Biochemist: This site on a PD-(D/E)XK endonuclease-like domain-containing protein mixes glutamates with aromatic and aliphatic side chains. How does a nanobody cover the greasy parts while accommodating charges that prefer water?

The target is: MIETRYNYTELKRRSVEGQRLYTCPDGNAVPSVTTILDKTKPEEKKQALMKWRRSVGEQKAQQIVTEAANRGTRMHKYLEDHINGETLKESVTNPYAQQSLDMAKIVIKEGLKHVDEFWGTEVALYFPEIYAGTTDCVGIHQGEGAILDFKQSNKPKKREWIEDYFLQLAAYAEAHNEVHGTDIRKGVVLMCTKDYQYQEFISEGAEFEMWRTLWWQRVEEYYKKYR

The starting nanobody is: EVQLVESGGGLVQPGGSLRLSCAASGFPFSLVEMSWVRQAPGKGLEWVATIGRTGRKKYYVDSVKGRFTISRDNAKKSLYLQMNSLRAEDTAVYYCARNTYNTLGIDSVRGIDHRGQGTLVTVSS

The predicted pose of the binder on its target:
């Protein structure tokens, strides 16, 4: 199922003080996309997260976050296995694994049907000396090169709530274009809620160019503040 | 404060060569796409060339392809334009500029932030 069109190099990953760093092929250590986004998050969004944690209690907030992360990790693994050519099981005995499997099947049915080519999964990407990260998938979506990102969510999302996802897609596209000589200008979020609702969010055209511009503004903020 | 200081212009005969330089300061040079734009006497600004952050990706207006080469040195915070096989229509004030909209390869002056005095290139017999 994967078409080998580009040579994707694995990058060494390290966590230092809770921040993910990557070592690029030239030996330089650079921050991850998610670290840059976290360190430049608008104060309004930081305050909203803290307010939510206080309202539900720290223990319960942590439980919700951990359950979502585990659900997402399992769903991603099923999707990766499928893209790599494995036949997914009809069912599993663990009810939490079954939920993630059902979510993955929905993403396959509703979203991956629009993917014409898969170039890779869990693809490490870097922009030399500036940033790196790992994207879920890269390929051709409805005839265009695209960065694809799989998301689990506890509830349906509005486009205005997921701006960081669009920034992340732009970051990966910029990296892929810099290193591999492509001209990717499309990002796709394939999202399934824990209650099995599918959502798809596409960034393309003028909107993609806006997110690309905003991504580089966040990069400049990061290096001005933390360099 | 952002500063862009152009140099290297002058009078040259058709077919000659010049190398323009731009010294940049006051911003993180290596994180910014850079361009050369020019303004001929009595005309508006024209985009000439753009270079990506690492120096790998380079774009040119059709009229200068094969004759001009844009380059950058991030360690020296410098941008360059090597101009060969110069023609009378290349006569203009040349400006170094930042691309504020990150629209690599776009042949538009929108989002081009030029602040220097420019450097005059005159191509005449």
């Amino acid at each position: 199922m994967i078409e080998t069109r580009y040579n994707y190099t694995e990058l060494k990953r390290r966590s230092v003080e809770g921040q993910r760093l990557y070592t690029c092929p030239d030996g330089n250590a650079v921050p991850s996309v998610t670290t840059i986004l976290d360190k430049t998050k608008p104060e309004e969004k930081k305050q909203a997260l803290m307010k939510w944690r206080r309202s539900v209690g720290e223990q319960k907030a942590q439980q919700i976050v951990t359950e979502a992360a585990n659900r997402g990790t399992r769903m991603h693994k099923y999707l990766e296995d499928h893209i790599n050519g494995e036949t997914l099981k009809e069912s599993v005995t663990n009810p939490y694994a079954q939920q993630s499997l059902d979510m993955a099947k929905i993403v396959i049915k509703e979203g991956l049907k629009h993917v014409d080519e898969f170039w890779g999964t869990e693809v490490a990407l870097y922009f030399p000396e500036i940033y790196a990260g790992t994207t879920d998938c890269v390929g051709i979506h409805q005839g265009e090169g695209a960065i694809l990102d799989f998301k689990q969510s506890n509830k349906p999302k509005k486009r205005e709530w997921i701006e960081d996802y669009f920034l992340q897609l732009a970051a990966y596209a910029e990296a892929h274009n810099e290193v591999h000589g492509t001209d990717i200008r499309k990002g796709v979020v394939l999202m399934c809620t824990k209650d099995y609702q599918y959502q798809e969010f596409i960034s393309e055209g003028a909107e993609f160019e806006m997110w690309r511009t905003l991504w580089w503004q966040r990069v400049e903020e990061y290096y001005k503040k933390y360099r | 404060e952002v500063q862009l200081v152009e140099s290297g212009g002058g009078l040259v005969q058709p077919g000659g060569s010049l190398r323009l330089s731009c010294a940049a300061s006051g911003f993180p040079f290596s994180l910014v796409e850079m361009s050369w734009v020019r303004q001929a006497p009595g005309k508006g600004l024209e985009w000439v060339a753009t270079i990506g952050r690492t120096g790998r990706k380079k774009y040119y207006v059709d009229s200068v392809k094969g004759r001009f080469t844009i380059s950058r040195d991030n360690a020296k915070k410098s941008l360059y334009l090597q101009m060969n096989s110069l023609r009378a229509e290349d006569t203009a004030v040349y400006y170094c500029a930042r691309n504020t909209y990150n629209t690599l390869g776009i042949d538009s002056v929108r989002g081009i932030d030029h602040r220097g005095q420019g450097t005059l290139v005159t191509v005449s017999s």

Structural biologist: We can compare substitutions, though every structure and binding effect here is inferred by computation, not observed. Numbering is sequential along each chain, without an antibody scheme. Residues we name up to 125 are the binder's, and higher ones are the target's.

Biochemist: What does S30K do in CDR1?

Structural biologist: The modelled interaction gets much stronger, making this the running best. Serine only grazes target I130, whereas the longer lysine lies against Y223 and hydrogen-bonds to the E129 backbone.

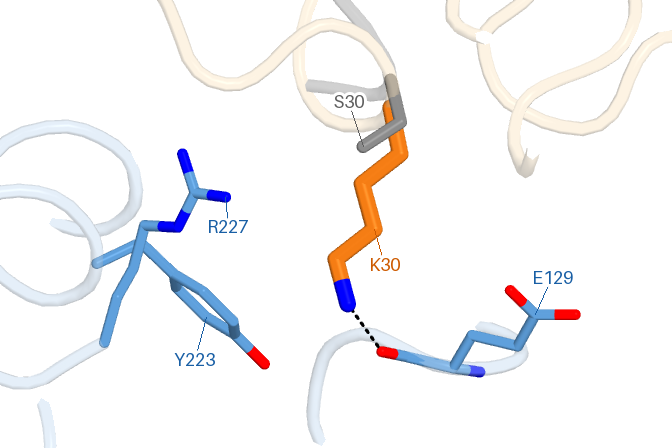
S30K is shown with the old side chain gray, the new one orange, and target E129, Y223 and R227 blue. Here and below, any dashes link polar atoms that lie close in one sampled model; the text follows the consensus of the predictions, so the two can differ.

Biochemist: And R53E, in CDR2?

Structural biologist: The predicted effect is strongly negative. Arginine rests on target F127 and W216. The glutamate design cannot be placed reliably, so repulsion from nearby E174 is only a possible explanation.

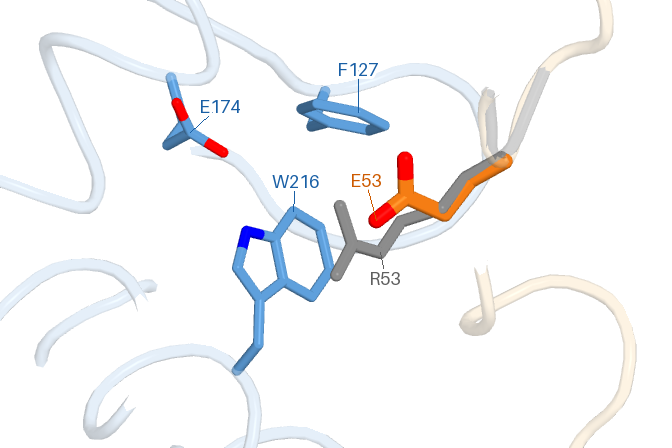
R53E is overlaid on the earlier pose beside target F127, E174 and W216.

Biochemist: What about N102D in CDR3?

Structural biologist: It is expected to reduce affinity. Asparagine makes only glancing contacts. Aspartate forms a salt bridge with target R212 but approaches E174, whose repulsion may outweigh that gain.

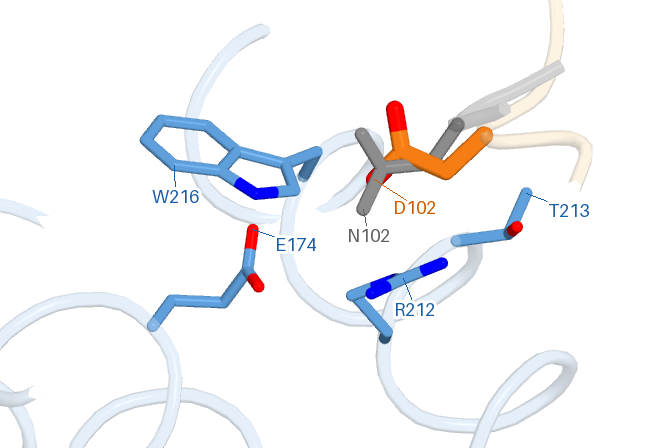
N102D is shown with target E174, R212, T213 and W216.

Biochemist: Does K30R change anything?

Structural biologist: Predicted affinity is about the same, so lysine stays. Arginine keeps the E129 backbone bond and loses the Y223 packing, while binder R53 gains a salt bridge to E174. These changes may offset each other.

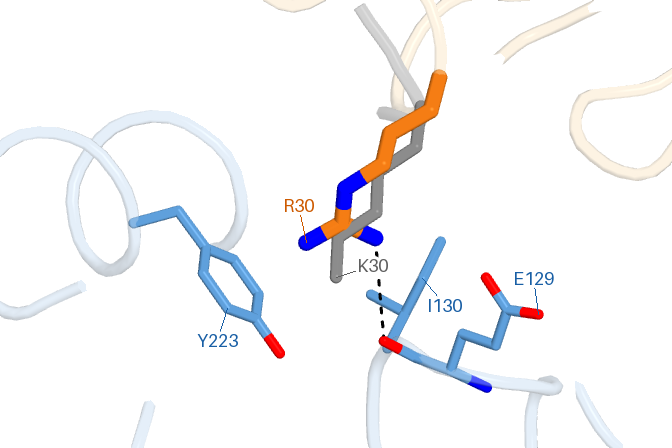
K30R appears beside target E129, I130 and Y223.

Biochemist: How does R53H fare?

Structural biologist: This design is expected to be a weaker binder. Histidine still touches F127 and W216, but it is shorter and mostly neutral, which may suit the acidic surroundings less. A new salt bridge from binder E33 to target R212 does not compensate.

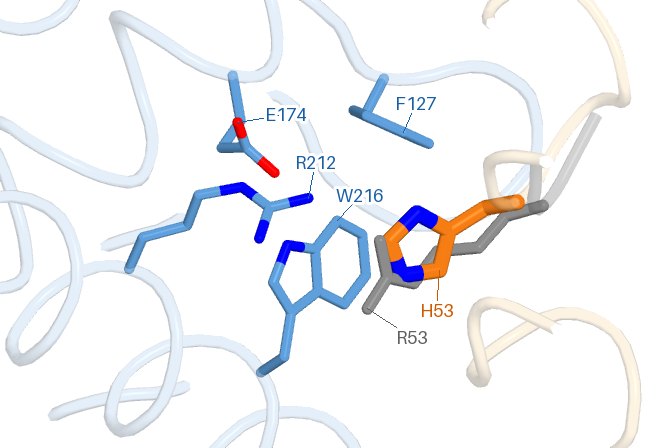
R53H is shown with target F127, E174, R212 and W216.

Biochemist: Back in CDR1, what about V32Y?

Structural biologist: The predicted effect is positive, and Y32 joins the running best. Valine has no lasting contact, while tyrosine reaches target E220, packing against it and donating a hydrogen bond. Elsewhere, R53 pairs with E174 and Y101 meets T213.

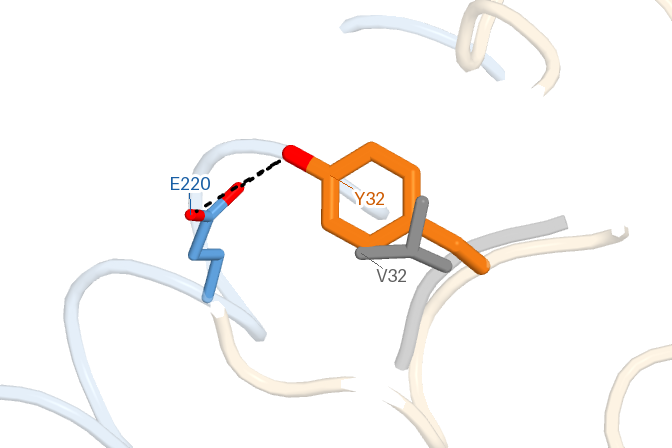
V32Y appears beside target E220.

Biochemist: And T54S in CDR2?

Structural biologist: The predicted effect is neutral, so threonine stays. Serine loses the F127 contact but keeps P128 and the hydrogen bond to E178, adding another through its backbone. The methyl group appears dispensable.

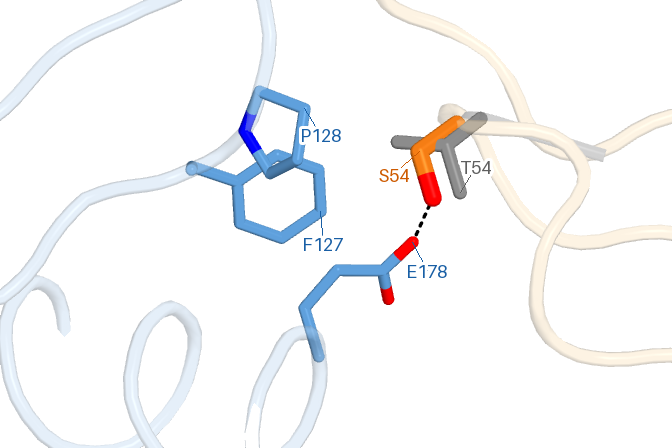
T54S is shown with target F127, P128 and E178.

Biochemist: What follows from Y101D in CDR3?

Structural biologist: The modelled interaction gets weaker. Tyrosine covers a helical patch formed by target T213, W216, Q217 and E220, and hydrogen-bonds to E220. Aspartate merely brushes T213, probably being too small and polar for this surface.

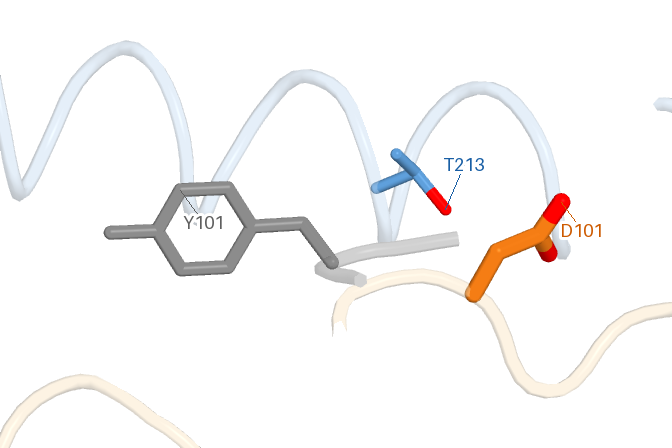
Y101D appears near target T213, with the old binder overlaid on the new pose.

Biochemist: And Y101F?

Structural biologist: That substitution is expected to enhance affinity, and it is carried forward. Phenylalanine covers the same patch without the E220 hydrogen bond. The ring seems to be what matters, and the hydroxyl may not repay the cost of leaving water.

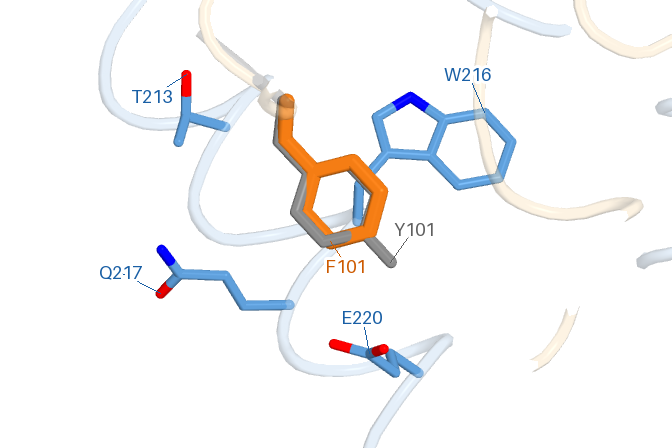
Y101F is shown with target T213, W216, Q217 and E220.

Biochemist: What does Y32N do?

Structural biologist: It is expected to reduce affinity sharply. Asparagine can form hydrogen bonds but apparently cannot reach E220 as tyrosine does. Binder P28, K30 and F101 also lose packing contacts, suggesting that Y32 helps seat its neighbors.

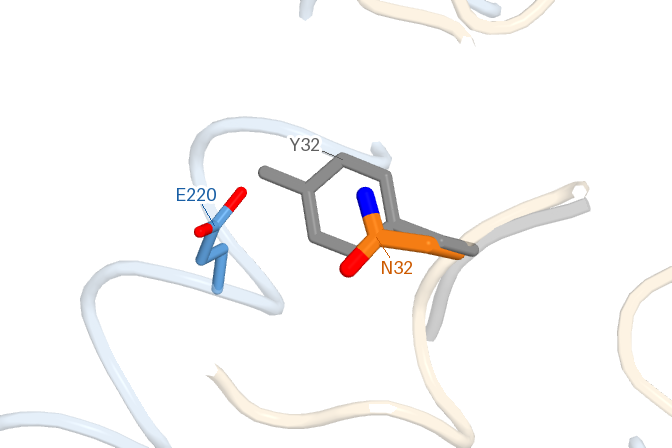
Y32N appears beside target E220.

Biochemist: How about F101N?

Structural biologist: The modelled interaction gets much weaker. Of the patch under phenylalanine, asparagine retains only W216, and the R53 salt bridge disappears too. As with aspartate, a small polar group seems a poor substitute for the ring.

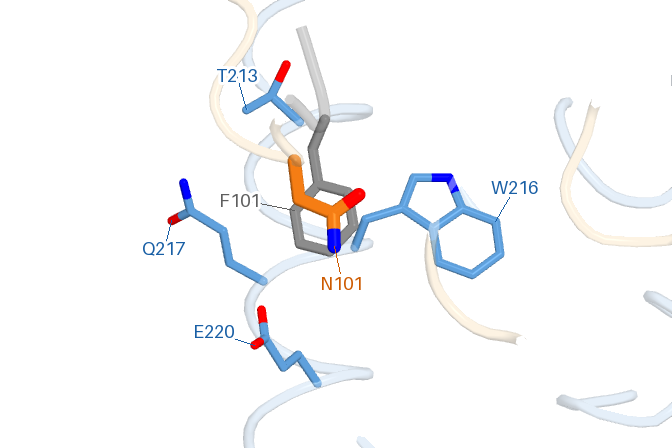
F101N is shown with target T213, W216, Q217 and E220.

Biochemist: What happens with K30Y?

Structural biologist: The predicted effect is negative. Tyrosine keeps the Y223 contact but gives up I130 and the E129 backbone bond, and R53 loses its salt bridge. Lysine and arginine both make that backbone bond, which may explain their advantage.

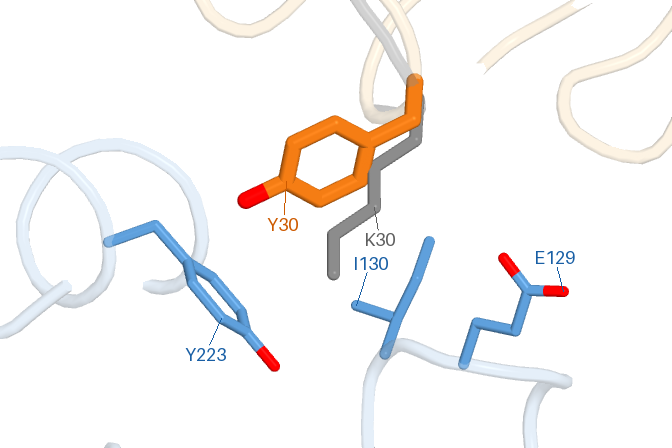
K30Y appears beside target E129, I130 and Y223.

Biochemist: And L104Y in CDR3?

Structural biologist: The modelled interaction is essentially unchanged, and leucine stays. Neither side chain engages the target consistently.

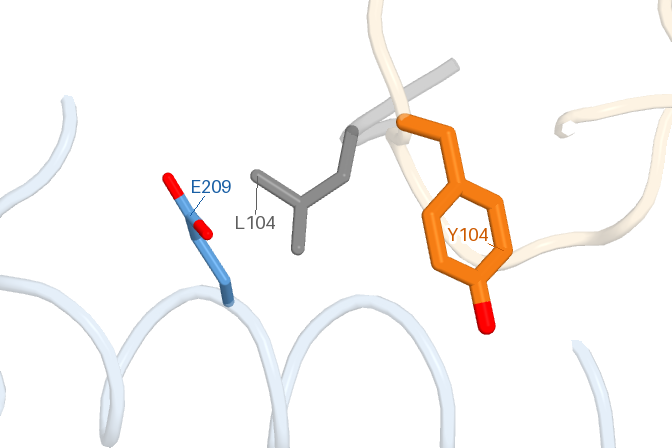
L104Y is shown with target E209.

Biochemist: What does R53Y give?

Structural biologist: This design is expected to be a much weaker binder. Tyrosine preserves packing against F127 and W216 but loses the E174 salt bridge, while binder T54 slips off F127. Together with histidine, this suggests that packing alone cannot replace arginine's charge and shape.

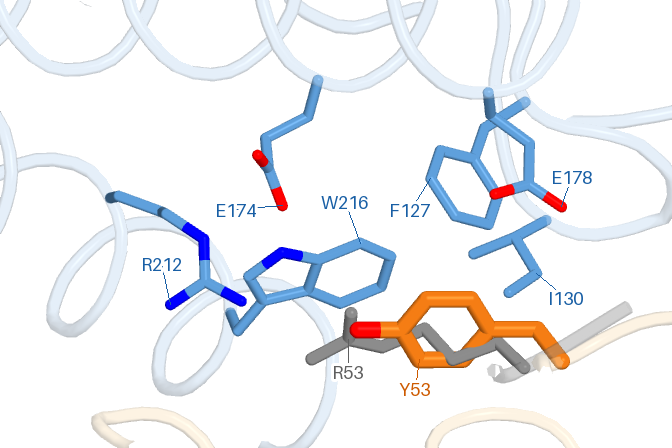
R53Y appears among target F127, I130, E174, E178, R212 and W216.

Biochemist: What about P28I in CDR1 together with N102S in CDR3?

Structural biologist: The pair is expected to enhance affinity, and both enter the running best. Proline touches target E220 and K224, whereas isoleucine lies against Y223 and K224. Position 102 only skims T213 either way. The visible change is at 28, but neither substitution is assessed alone, so the credit cannot be divided.

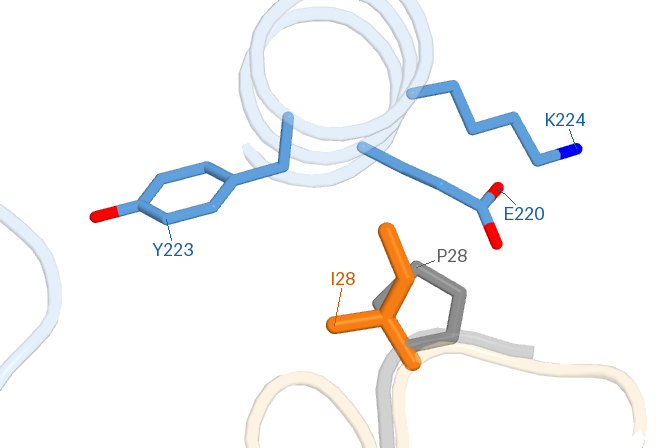
P28I is shown with target E220, Y223 and K224.

Biochemist: And R56N in CDR2?

Structural biologist: Predicted affinity hardly moves, so arginine stays. Asparagine replaces faint contacts to target E178 and V179 with a hydrogen bond to E178, perhaps worth little more than bonding to water.

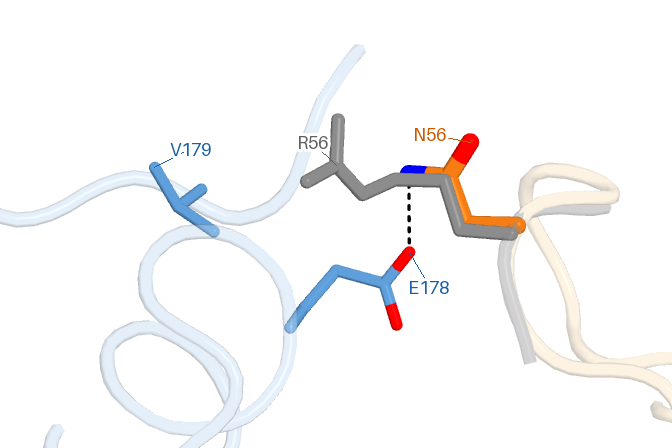
R56N appears beside target E178 and V179.

Biochemist: How does L104R compare?

Structural biologist: The predicted effect is neutral, and leucine remains. Unlike leucine, arginine engages the target, forming salt bridges with D183 and E209. It also presses against positively charged R185 and R212, so attraction and repulsion may cancel.

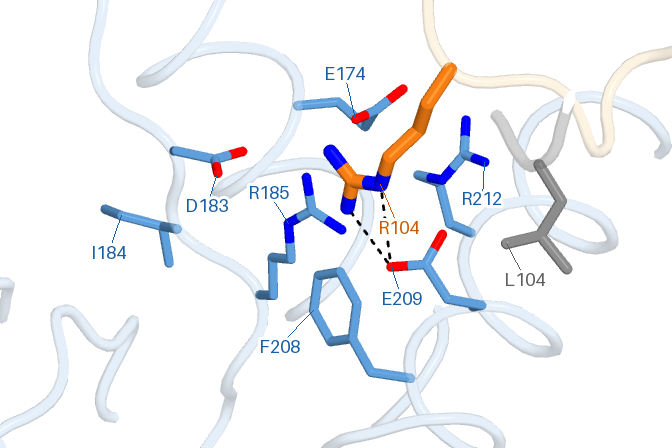
L104R is shown with target D183, R185, E209 and R212, with the old binder overlaid on the new pose.

Biochemist: Which design comes out best overall?

Structural biologist: The one carrying P28I, S30K, V32Y, Y101F and N102S. It is expected to be a much stronger binder than the start, and its interface is modelled with confidence.

Its sequence is: EVQLVESGGGLVQPGGSLRLSCAASGFIFKLYEMSWVRQAPGKGLEWVATIGRTGRKKYYVDSVKGRFTISRDNAKKSLYLQMNSLRAEDTAVYYCARNTFSTLGIDSVRGIDHRGQGTLVTVSS

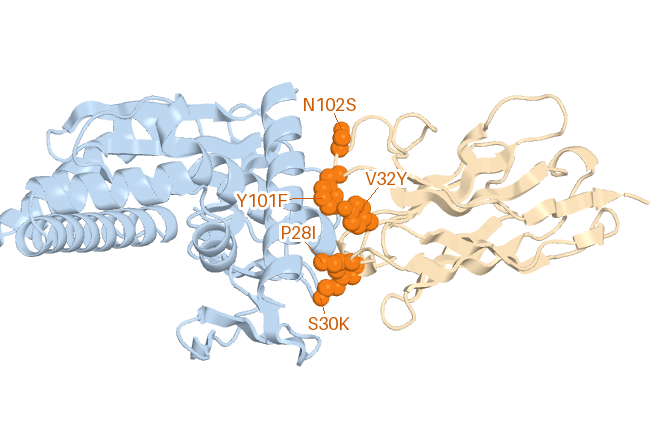
The final complex shows the target in pale blue and the binder in pale orange, with side chains that differ from the start as orange spheres.

Biochemist: So what does this target want from a binder?

Structural biologist: The predictions favor aromatic rings against the target helix: phenylalanine at binder position 101 over T213, W216, Q217 and E220, and tyrosine at 32 reaching E220. They also favor long, positive side chains that combine packing with a polar contact, namely lysine or arginine at 30 for the E129 backbone, and arginine at 53 for F127, W216 and E174.

Around these, I28 and L31 supply nonpolar packing, threonine or serine at 54 bonds to E178, and T103 bonds to E209 and R212. Positions 56 and 104 tolerate the substitutions considered.

The predictions disfavor small polar replacements for the rings at 32 and 101, acids at 53, 101 and 102, and rings in place of the basic side chains at 30 and 53. An extra hydrogen bond or salt bridge does not by itself raise predicted affinity, especially when it brings like charges together.